Mutations in a minibinder against UPF0122 protein NE646_08690

The target was UPF0122 protein NE646_08690 from Eubacteriales.

Target sequence: MSKNLEIALLCDFYGELLTEKQRDCIVLYYDQDLSLGEIAENTGITRQGVRDSIKRGEATLLEMEEKLGLCRRYRQMYQGLERITQEAKNISLLNDNYNSSAEIERSVKAILETVKEIGE

Starting binder sequence: MSEEAKRIIEELREEKDREGEEIEAELRAKGKSDEEILAALLWNGFFSKMAIRKVMRRAKEKEEAAAQ

Predicted structure:
């Protein structure tokens, strides 16, 4: 089964709403890329117990995202930052092709630096 | 983990607690629902956790470089 990187991001937003067991199993499975058997060894529960914990945790994460939409909001924010980055780079290119204003270039660099700080 | 990194992480956690209390108080005064307040707290908590992870990652990289 292909691991869902989207679930890892949901856990970053909503993981505090999970039981500790559910959160640990999801982190080990999605972030650490462990098999169900490896997780069972690490947690001391059965492989079926690991699968059940992940399944219940995933259901909670998806339900909260349906209700609150924080992951969607975050993705939209990053899409906006990407657009700002591309426009700033286009301005820099146009500036290079015309008057090469140092003031414009400083403004472009400030924009790109601000975007980098937000996206960190 | 270095003492500098531990100190920065504790300062970030204290700032986060203060921000969460301020966010909740402001939104309750505006009559926001518990669901809206929860969303705001989770949103703020996500970015605080990312900041802490960044500090922890930098401290680990510094320790690994020093062990070279």
């Amino acid at each position: 089964m292909s691991k869902n990187l989207e679930i890892a991001l949901l856990c970053d937003f909503y993981g505090e709403l999970l039981t500790e067991k559910q959160r640990d199993c999801i982190v080990l499975y999605y972030d650490q890329d462990l098999s169900l058997g490896e997780i069972a060894e690490n947690t001391g529960i059965t492989r079926q117990g690991v699968r059940d914990s992940i399944k219940r945790g995933e259901a909670t994460l998806l339900e909260m995202e349906e209700k609150l939409g924080l992951c969607r909001r975050y993705r939209q924010m990053y899409q906006g930052l990407e657009r700002i980055t591309q426009e700033a780079k286009n301005i820099s290119l146009l500036n290079d092709n015309y008057n090469s204003s140092a003031e414009i270039e400083r403004s472009v660099k400030a924009i790109l630096e601000t975007v980098k700080e937000i996206g960190e | 983990m270095s003492e500098e990194a531990k100190r920065i992480i504790e300062e970030l956690r204290e700032e986060k607690d203060r921000e969460g209390e301020e966010i909740e108080a402001e939104l309750r005064a505006k009559g926001k629902s518990d669901e809206e307040i929860l969303a705001a707290l989770l949103w703020n908590g996500f970015f605080s956790k990312m900041a802490i992870r960044k500090v922890m990652r930098r401290a680990k990289e510094k320790e690994e470089a020093a062990a070279q």

All structures and binding outcomes described here were predicted computationally, and none was measured.

The first candidate combined Leu42Met and Trp43Gln in the binder's second helix. Leu42 lay against target Tyr14 and Leu70, and Trp43 against Phe13, Leu70, Arg73, Tyr74 and Met77. The pair was predicted to be strongly deleterious, so the starting design remained the baseline. No reliable complex emerged, plausibly because glutamine could not cover the largely nonpolar patch beneath the indole, although either mutation could have contributed.

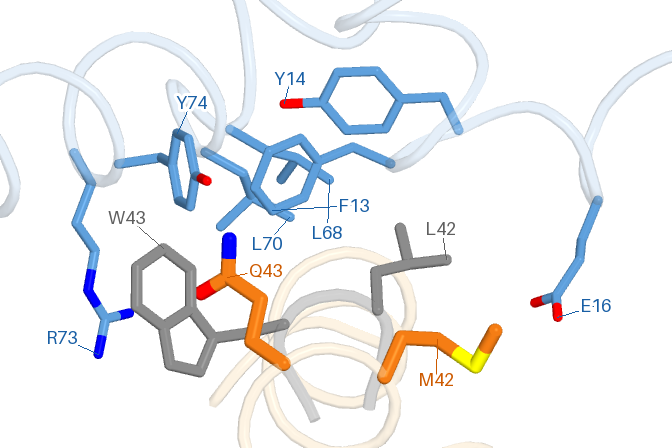
Leu42Met and Trp43Gln are overlaid on the baseline pose, with old side chains gray, new ones orange, and target Phe13, Tyr14, Leu70, Arg73 and Tyr74 blue. These views use one predicted model apiece and draw its polar contacts as dashes; the text goes by what most predictions agree on, which may be fewer bonds.

Arg53Pro, farther along that helix, replaced an arginine that formed a salt bridge with target Asp12. This candidate was expected to be a weaker binder and was dropped. Its placement was uncertain; proline removed the positive charge and, lacking a backbone NH, may also have disturbed the helix.

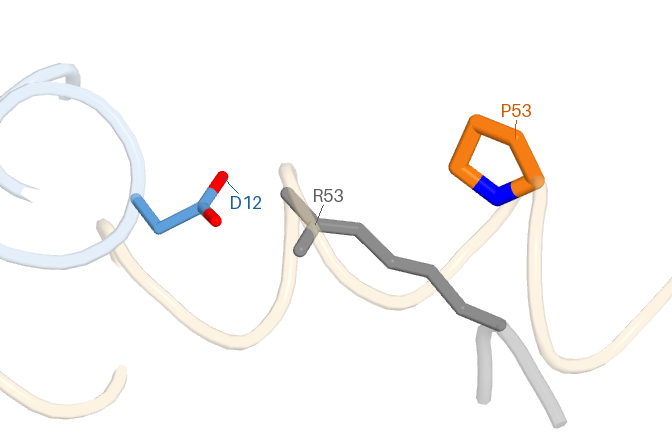
Arg53Pro is overlaid on the baseline pose beside target Asp12.

Leu42Val was paired with Trp43Gln, again changing the neighbors that shared target Leu70. The predicted effect was strongly negative, and the baseline stood. The binder could not be placed with confidence. Valine is shorter than leucine and less suited to helices, which may have compounded the loss of the tryptophan.

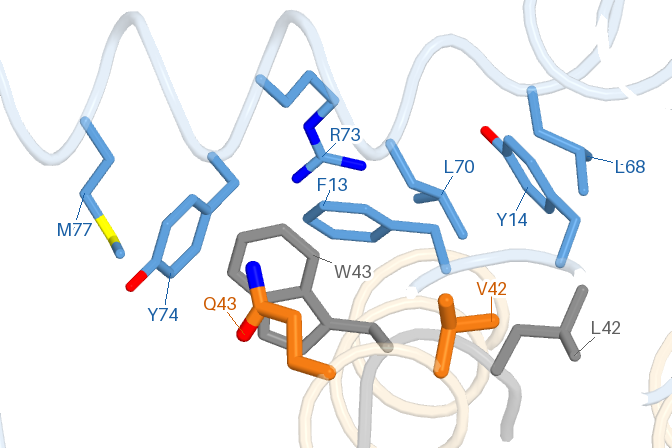
Leu42Val and Trp43Gln are shown with target Phe13, Tyr14, Leu70, Tyr74 and Met77.

Phe46Val changed a second-helix residue nestled among target Leu9, Asp12, Phe13 and Tyr74. The candidate was predicted to bind much more weakly and was set aside. It had no dependable pose, probably because valine, though hydrophobic, could not fill the space occupied by the ring.

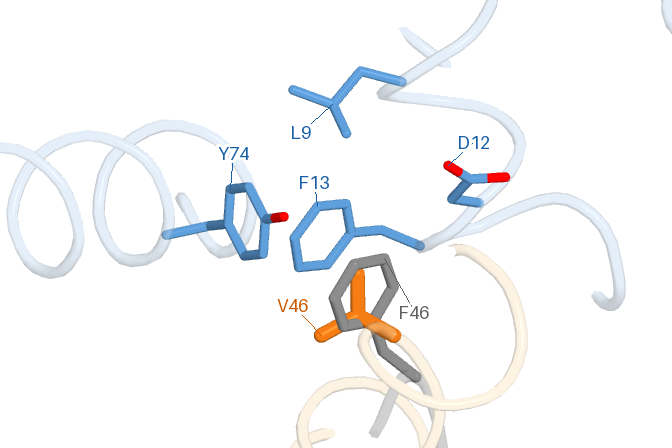
Phe46Val is shown among target Leu9, Asp12, Phe13 and Tyr74.

Glu35Met and Lys62Ala lay toward opposite ends of the second helix. Glu35 rested on target Leu68, whereas Lys62 had no lasting partner on the target. The combination was predicted to be beneficial and became the baseline. Met35 kept the Leu68 contact, Ala62 made none, and binder Met50 now touched target Asp12. Methionine may have suited the leucine, or alanine may have steadied the helix; their effects were not separated.

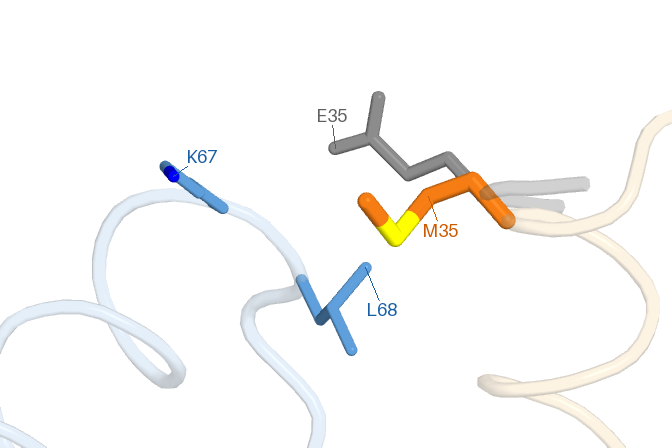
Glu35Met is shown beside target Lys67 and Leu68.

In the binder's first helix, Lys16Asn replaced a lysine that formed a salt bridge with target Glu16. The predicted effect was positive, and the mutation was carried forward. Asn16 had no persistent target contact, so the contacts did not explain the gain, though the salt bridge appeared dispensable in this setting.

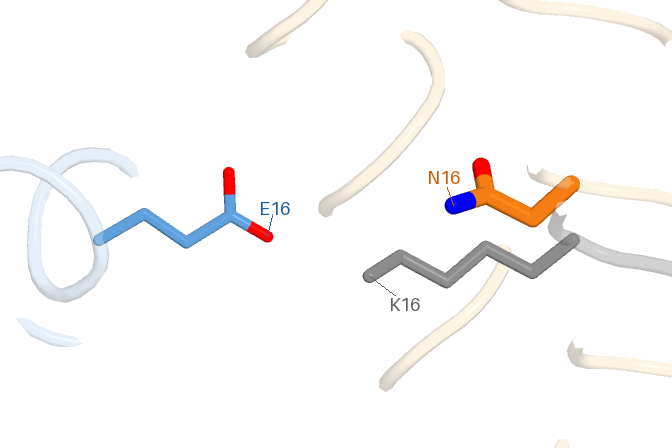
Lys16Asn is shown with target Glu16.

Phe46Thr put a small, hydroxyl-bearing residue in place of the ring that met target Leu9, Asp12, Phe13 and Tyr74. A much weaker binder was expected, and the baseline was kept. No convincing complex formed in the model. Threonine resembles valine in shape and probably left the same space unfilled.

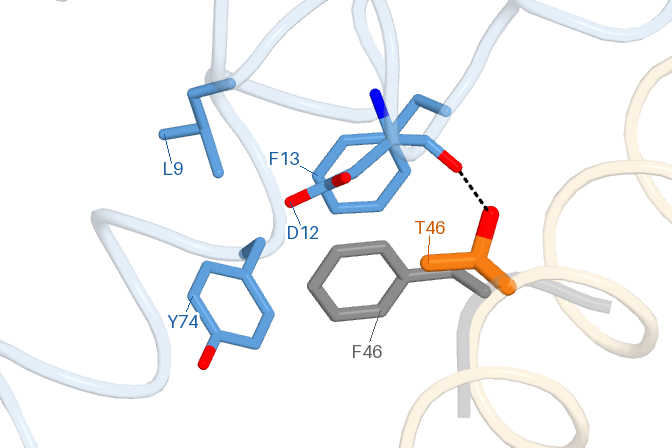
Phe46Thr is shown among target Leu9, Asp12, Phe13 and Tyr74.

The next candidate joined Ile8Arg, in the first helix, with the reversions Asn16Lys and Met35Glu. Neither Ile8 nor Asn16 consistently touched the target, while Met35 lay on target Leu68. Predicted to bind more tightly, this candidate became the baseline. Lys16 regained its salt bridge with target Glu16, Glu35 met target Lys67 and Leu68, and binder Lys49 settled against target Asp12. Arg8 made no steady contact. The restored charges may have complemented the target, or Arg8 may have acted through the binder's own fold, but no single mutation could be credited.

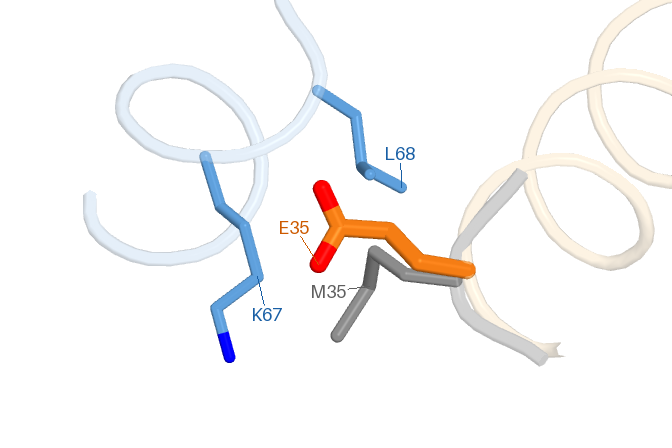
Met35Glu is shown beside target Lys67 and Leu68.

Glu35Gln and Leu38Tyr were about a turn apart in the second helix. Glu35 contacted target Lys67 and Leu68, and Leu38 only grazed target Leu17, Met64 and Leu68. Together they were predicted to be highly deleterious, and neither was kept. The binding geometry was unresolved. Tyrosine may have been too bulky for the site, and removing the negative charge near Lys67 may have added to the cost.

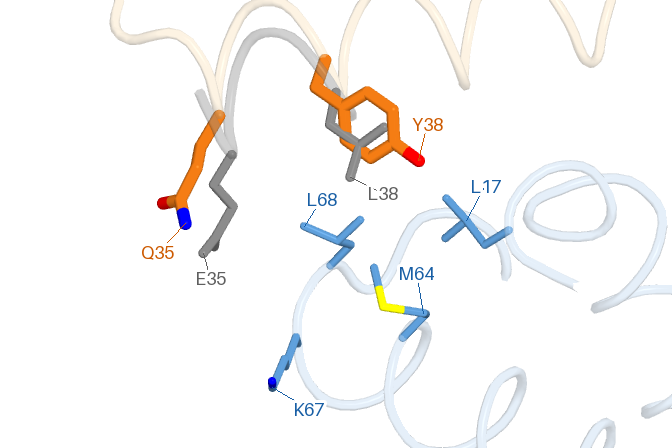
Glu35Gln and Leu38Tyr are shown with target Leu17, Met64, Lys67 and Leu68.

Lys16Met, Lys49Asn and Lys54Arg were introduced together. Lys16 paired with target Glu16; on the second helix, Lys49 lay against target Asp12 and hydrogen-bonded to its backbone, and Lys54 paired with target Glu120. Binding was predicted to weaken, leaving the baseline unchanged. Met16 and Asn49 had no stable target contacts, and Arg54 touched Glu120 without a salt bridge. Binder Met50 left Asp12, while binder Leu38 and Leu42 gained contacts with target Leu68 and Glu16, respectively. The added packing apparently did not make up for the lost polar interactions.

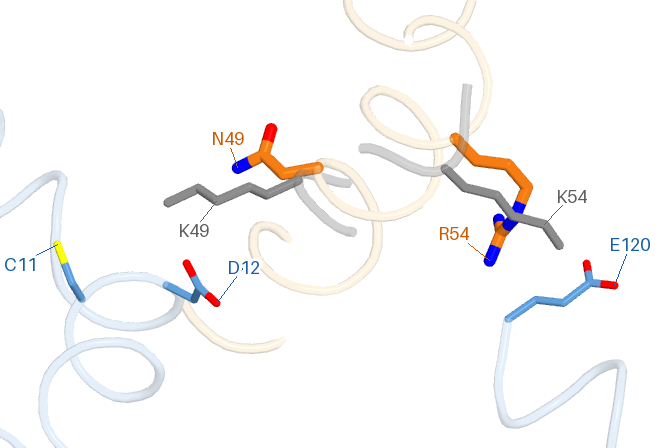
Lys49Asn and Lys54Arg are shown with target Cys11, Asp12 and Glu120.

Arg13Lys altered a first-helix residue that had no sustained contact with the target. It was predicted to be roughly neutral and was not adopted. Lys13 likewise stayed out of the interface, where exchanging one positive side chain for another presumably changed little.

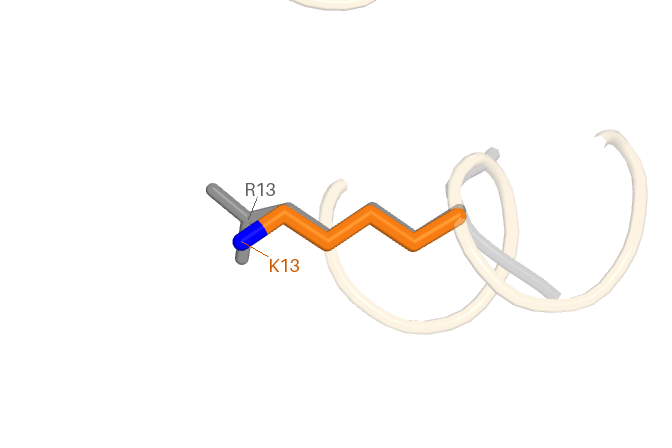
Arg13Lys is shown, with no target residue near enough to be drawn.

Phe46Gln offered a flexible amide to the site where phenylalanine contacted target Leu9, Asp12, Phe13 and Tyr74. The predicted effect was large and negative, so Phe46 stayed. The model found no trustworthy pose. Glutamine reaches farther than valine or threonine, but length seemed no substitute for a broad nonpolar face.

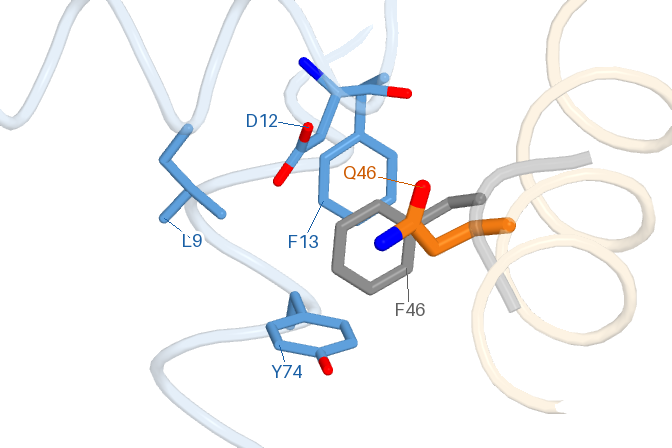
Phe46Gln is shown among target Leu9, Asp12, Phe13 and Tyr74.

Phe46Asp and Arg53Gly changed both that ring and the arginine paired with target Asp12. The candidate was expected to be a far weaker binder and was discarded. Its position on the target was undefined. Besides removing the ring and the salt bridge, the mutations may have set like charges together at Asp12 and loosened the helix.

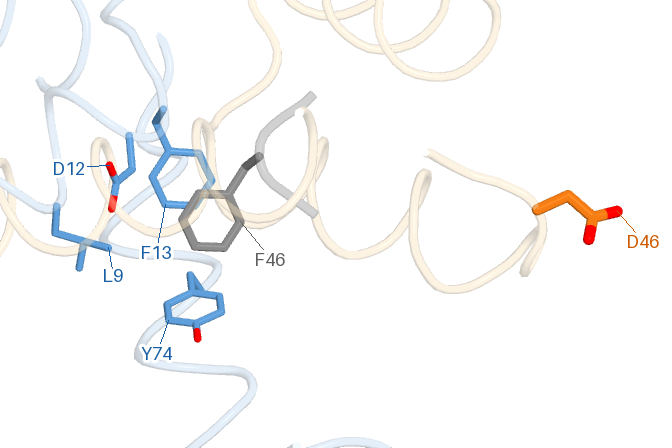
Phe46Asp is overlaid on the baseline pose among target Leu9, Asp12, Phe13 and Tyr74.

Glu35Gln was then combined with Trp43Gln. In the baseline, Glu35 touched target Lys67 and Leu68, and Trp43 covered target Phe13, Leu70, Arg73 and Tyr74. Much weaker binding was predicted, and the pair was rejected. As with the earlier Gln43 candidates, no reliable complex was obtained. This pattern suggested that the indole mattered, although Trp43Gln was never examined alone.

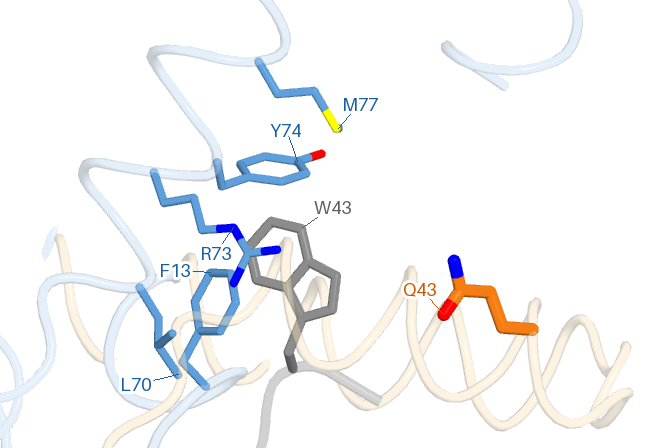
Trp43Gln is overlaid on the baseline pose with target Phe13, Leu70, Arg73, Tyr74 and Met77.

Glu35Tyr, by itself, replaced the glutamate beside target Lys67 and Leu68. It was predicted to be deleterious, and Glu35 was retained. Tyr35 nevertheless touched both residues and added a hydrogen bond to Lys67, so the contacts did not account for the result. Loss of charge was a doubtful explanation on its own, since uncharged Met35 had been part of an improvement; the rigid ring may have fitted less comfortably.

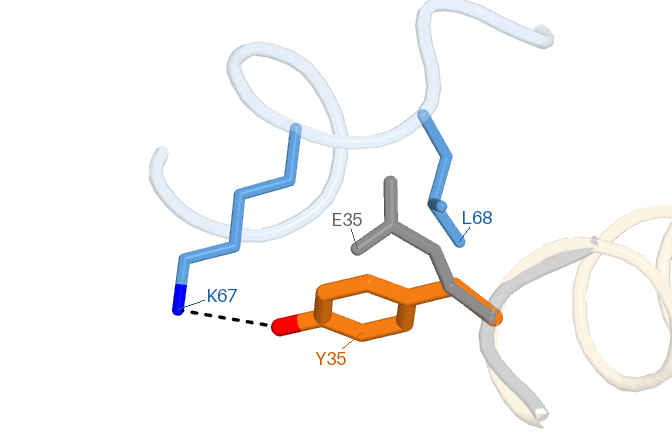
Glu35Tyr is shown beside target Lys67 and Leu68.

Leu42Trp enlarged the side chain that rested on target Tyr14 and Leu70. The predicted effect was severely negative, and the baseline held. No well-defined binding mode remained. The indole was probably too large for a site that accommodated leucine, and may have kept the helix from seating.

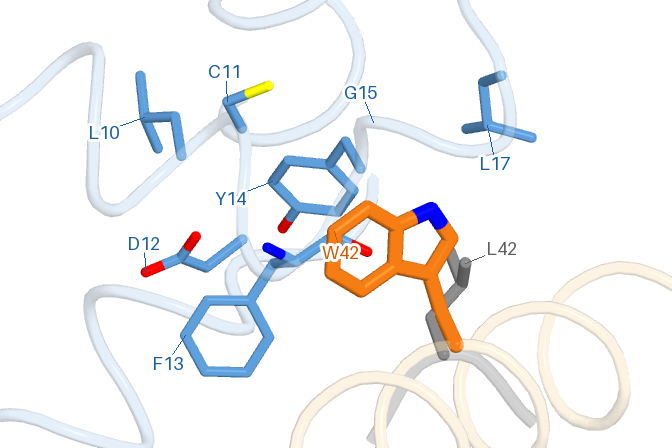
Leu42Trp is overlaid on the baseline pose near target Leu10 through Gly15 and Leu17.

Met50Arg placed a positive charge at a second-helix position that touched target Asp12. This candidate was predicted to bind more weakly and was not taken forward. Arg50 hydrogen-bonded to target Tyr74, Tyr78 and the backbone of Gly119, and lay against Glu120, while binder Trp43 regained target Met77. However, binder Arg53 lost its salt bridge to Asp12, and Lys49 lost its packing there. The interactions around Asp12 seemed to be worth more than those gained.

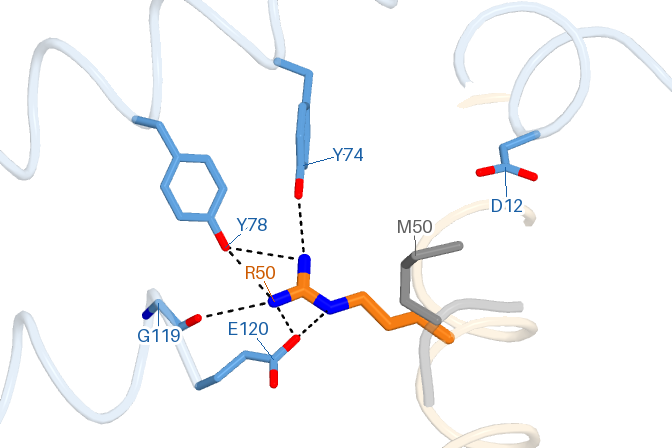
Met50Arg is shown with target Asp12, Tyr74, Tyr78, Gly119 and Glu120.

Lys16Arg and Leu38Pro changed the lysine paired with target Glu16 and the leucine that brushed target Leu17, Met64 and Leu68. The combination was predicted to be strongly deleterious, and the baseline was preserved. The binder's placement was unreliable. Since arginine conserved the charge, distortion of the second helix by proline was the likelier cause, though it was not isolated.

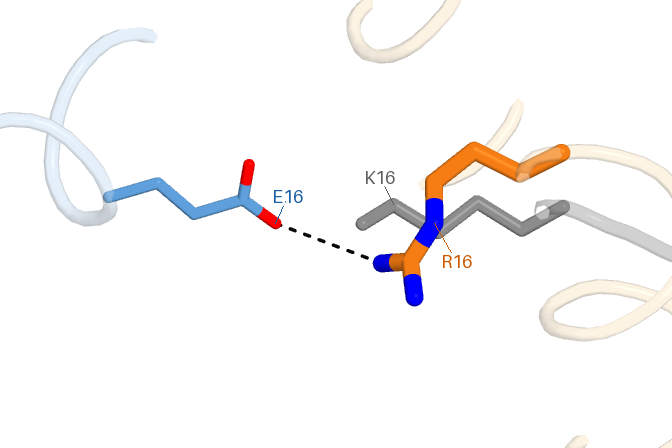
Lys16Arg is shown with target Glu16.

The best design overall was the candidate produced by Ile8Arg, Asn16Lys and Met35Glu. Because of the reversions, it differed from the start only by Ile8Arg and Lys62Ala. Its interface was modelled with confidence, and it was predicted to bind far more tightly than the starting design. Neither changed residue steadily touched the target, which suggested an indirect benefit, perhaps through the binder's fold.

Final binder sequence: MSEEAKRRIEELREEKDREGEEIEAELRAKGKSDEEILAALLWNGFFSKMAIRKVMRRAKEAEEAAAQ

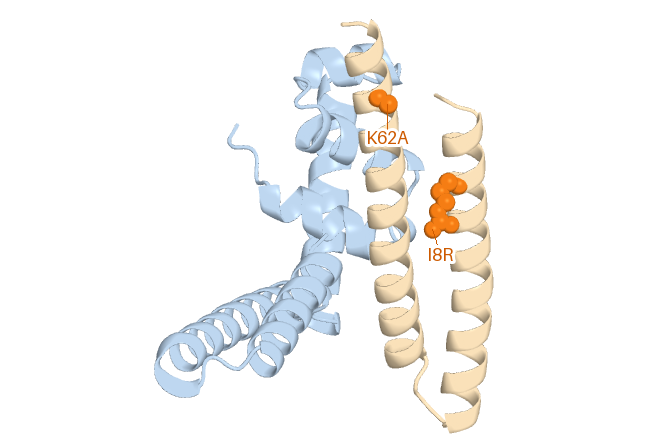
The whole final complex is shown with the target pale blue, the binder pale orange, and side chains that differ from the start as orange spheres.

Against this target, the predictions favored an intact second helix with a closely fitting hydrophobic face. Binder Phe46 supplied an aromatic ring against target Leu9, Phe13 and Tyr74, and Leu42 a medium aliphatic side chain against Tyr14 and Leu70. A large aromatic at binder position 43 also appeared important, on evidence from combined mutations. Binder Ala39 and Phe47 completed the face but were never varied.

Around that core, the predictions favored binder Lys49, Met50 and Arg53 gathered at target Asp12, with Lys54 paired to target Glu120. Binder position 35 accepted glutamate or methionine in improved designs, and position 16 lysine or asparagine. The predictions disfavored small or polar residues at position 46, tryptophan at 42, tyrosine at 35, arginine at 50 and proline within the binding helix, as well as combinations containing Gln43 or Tyr38. Preserving the core fit and the Asp12 contacts served the modelled binder better than adding hydrogen bonds.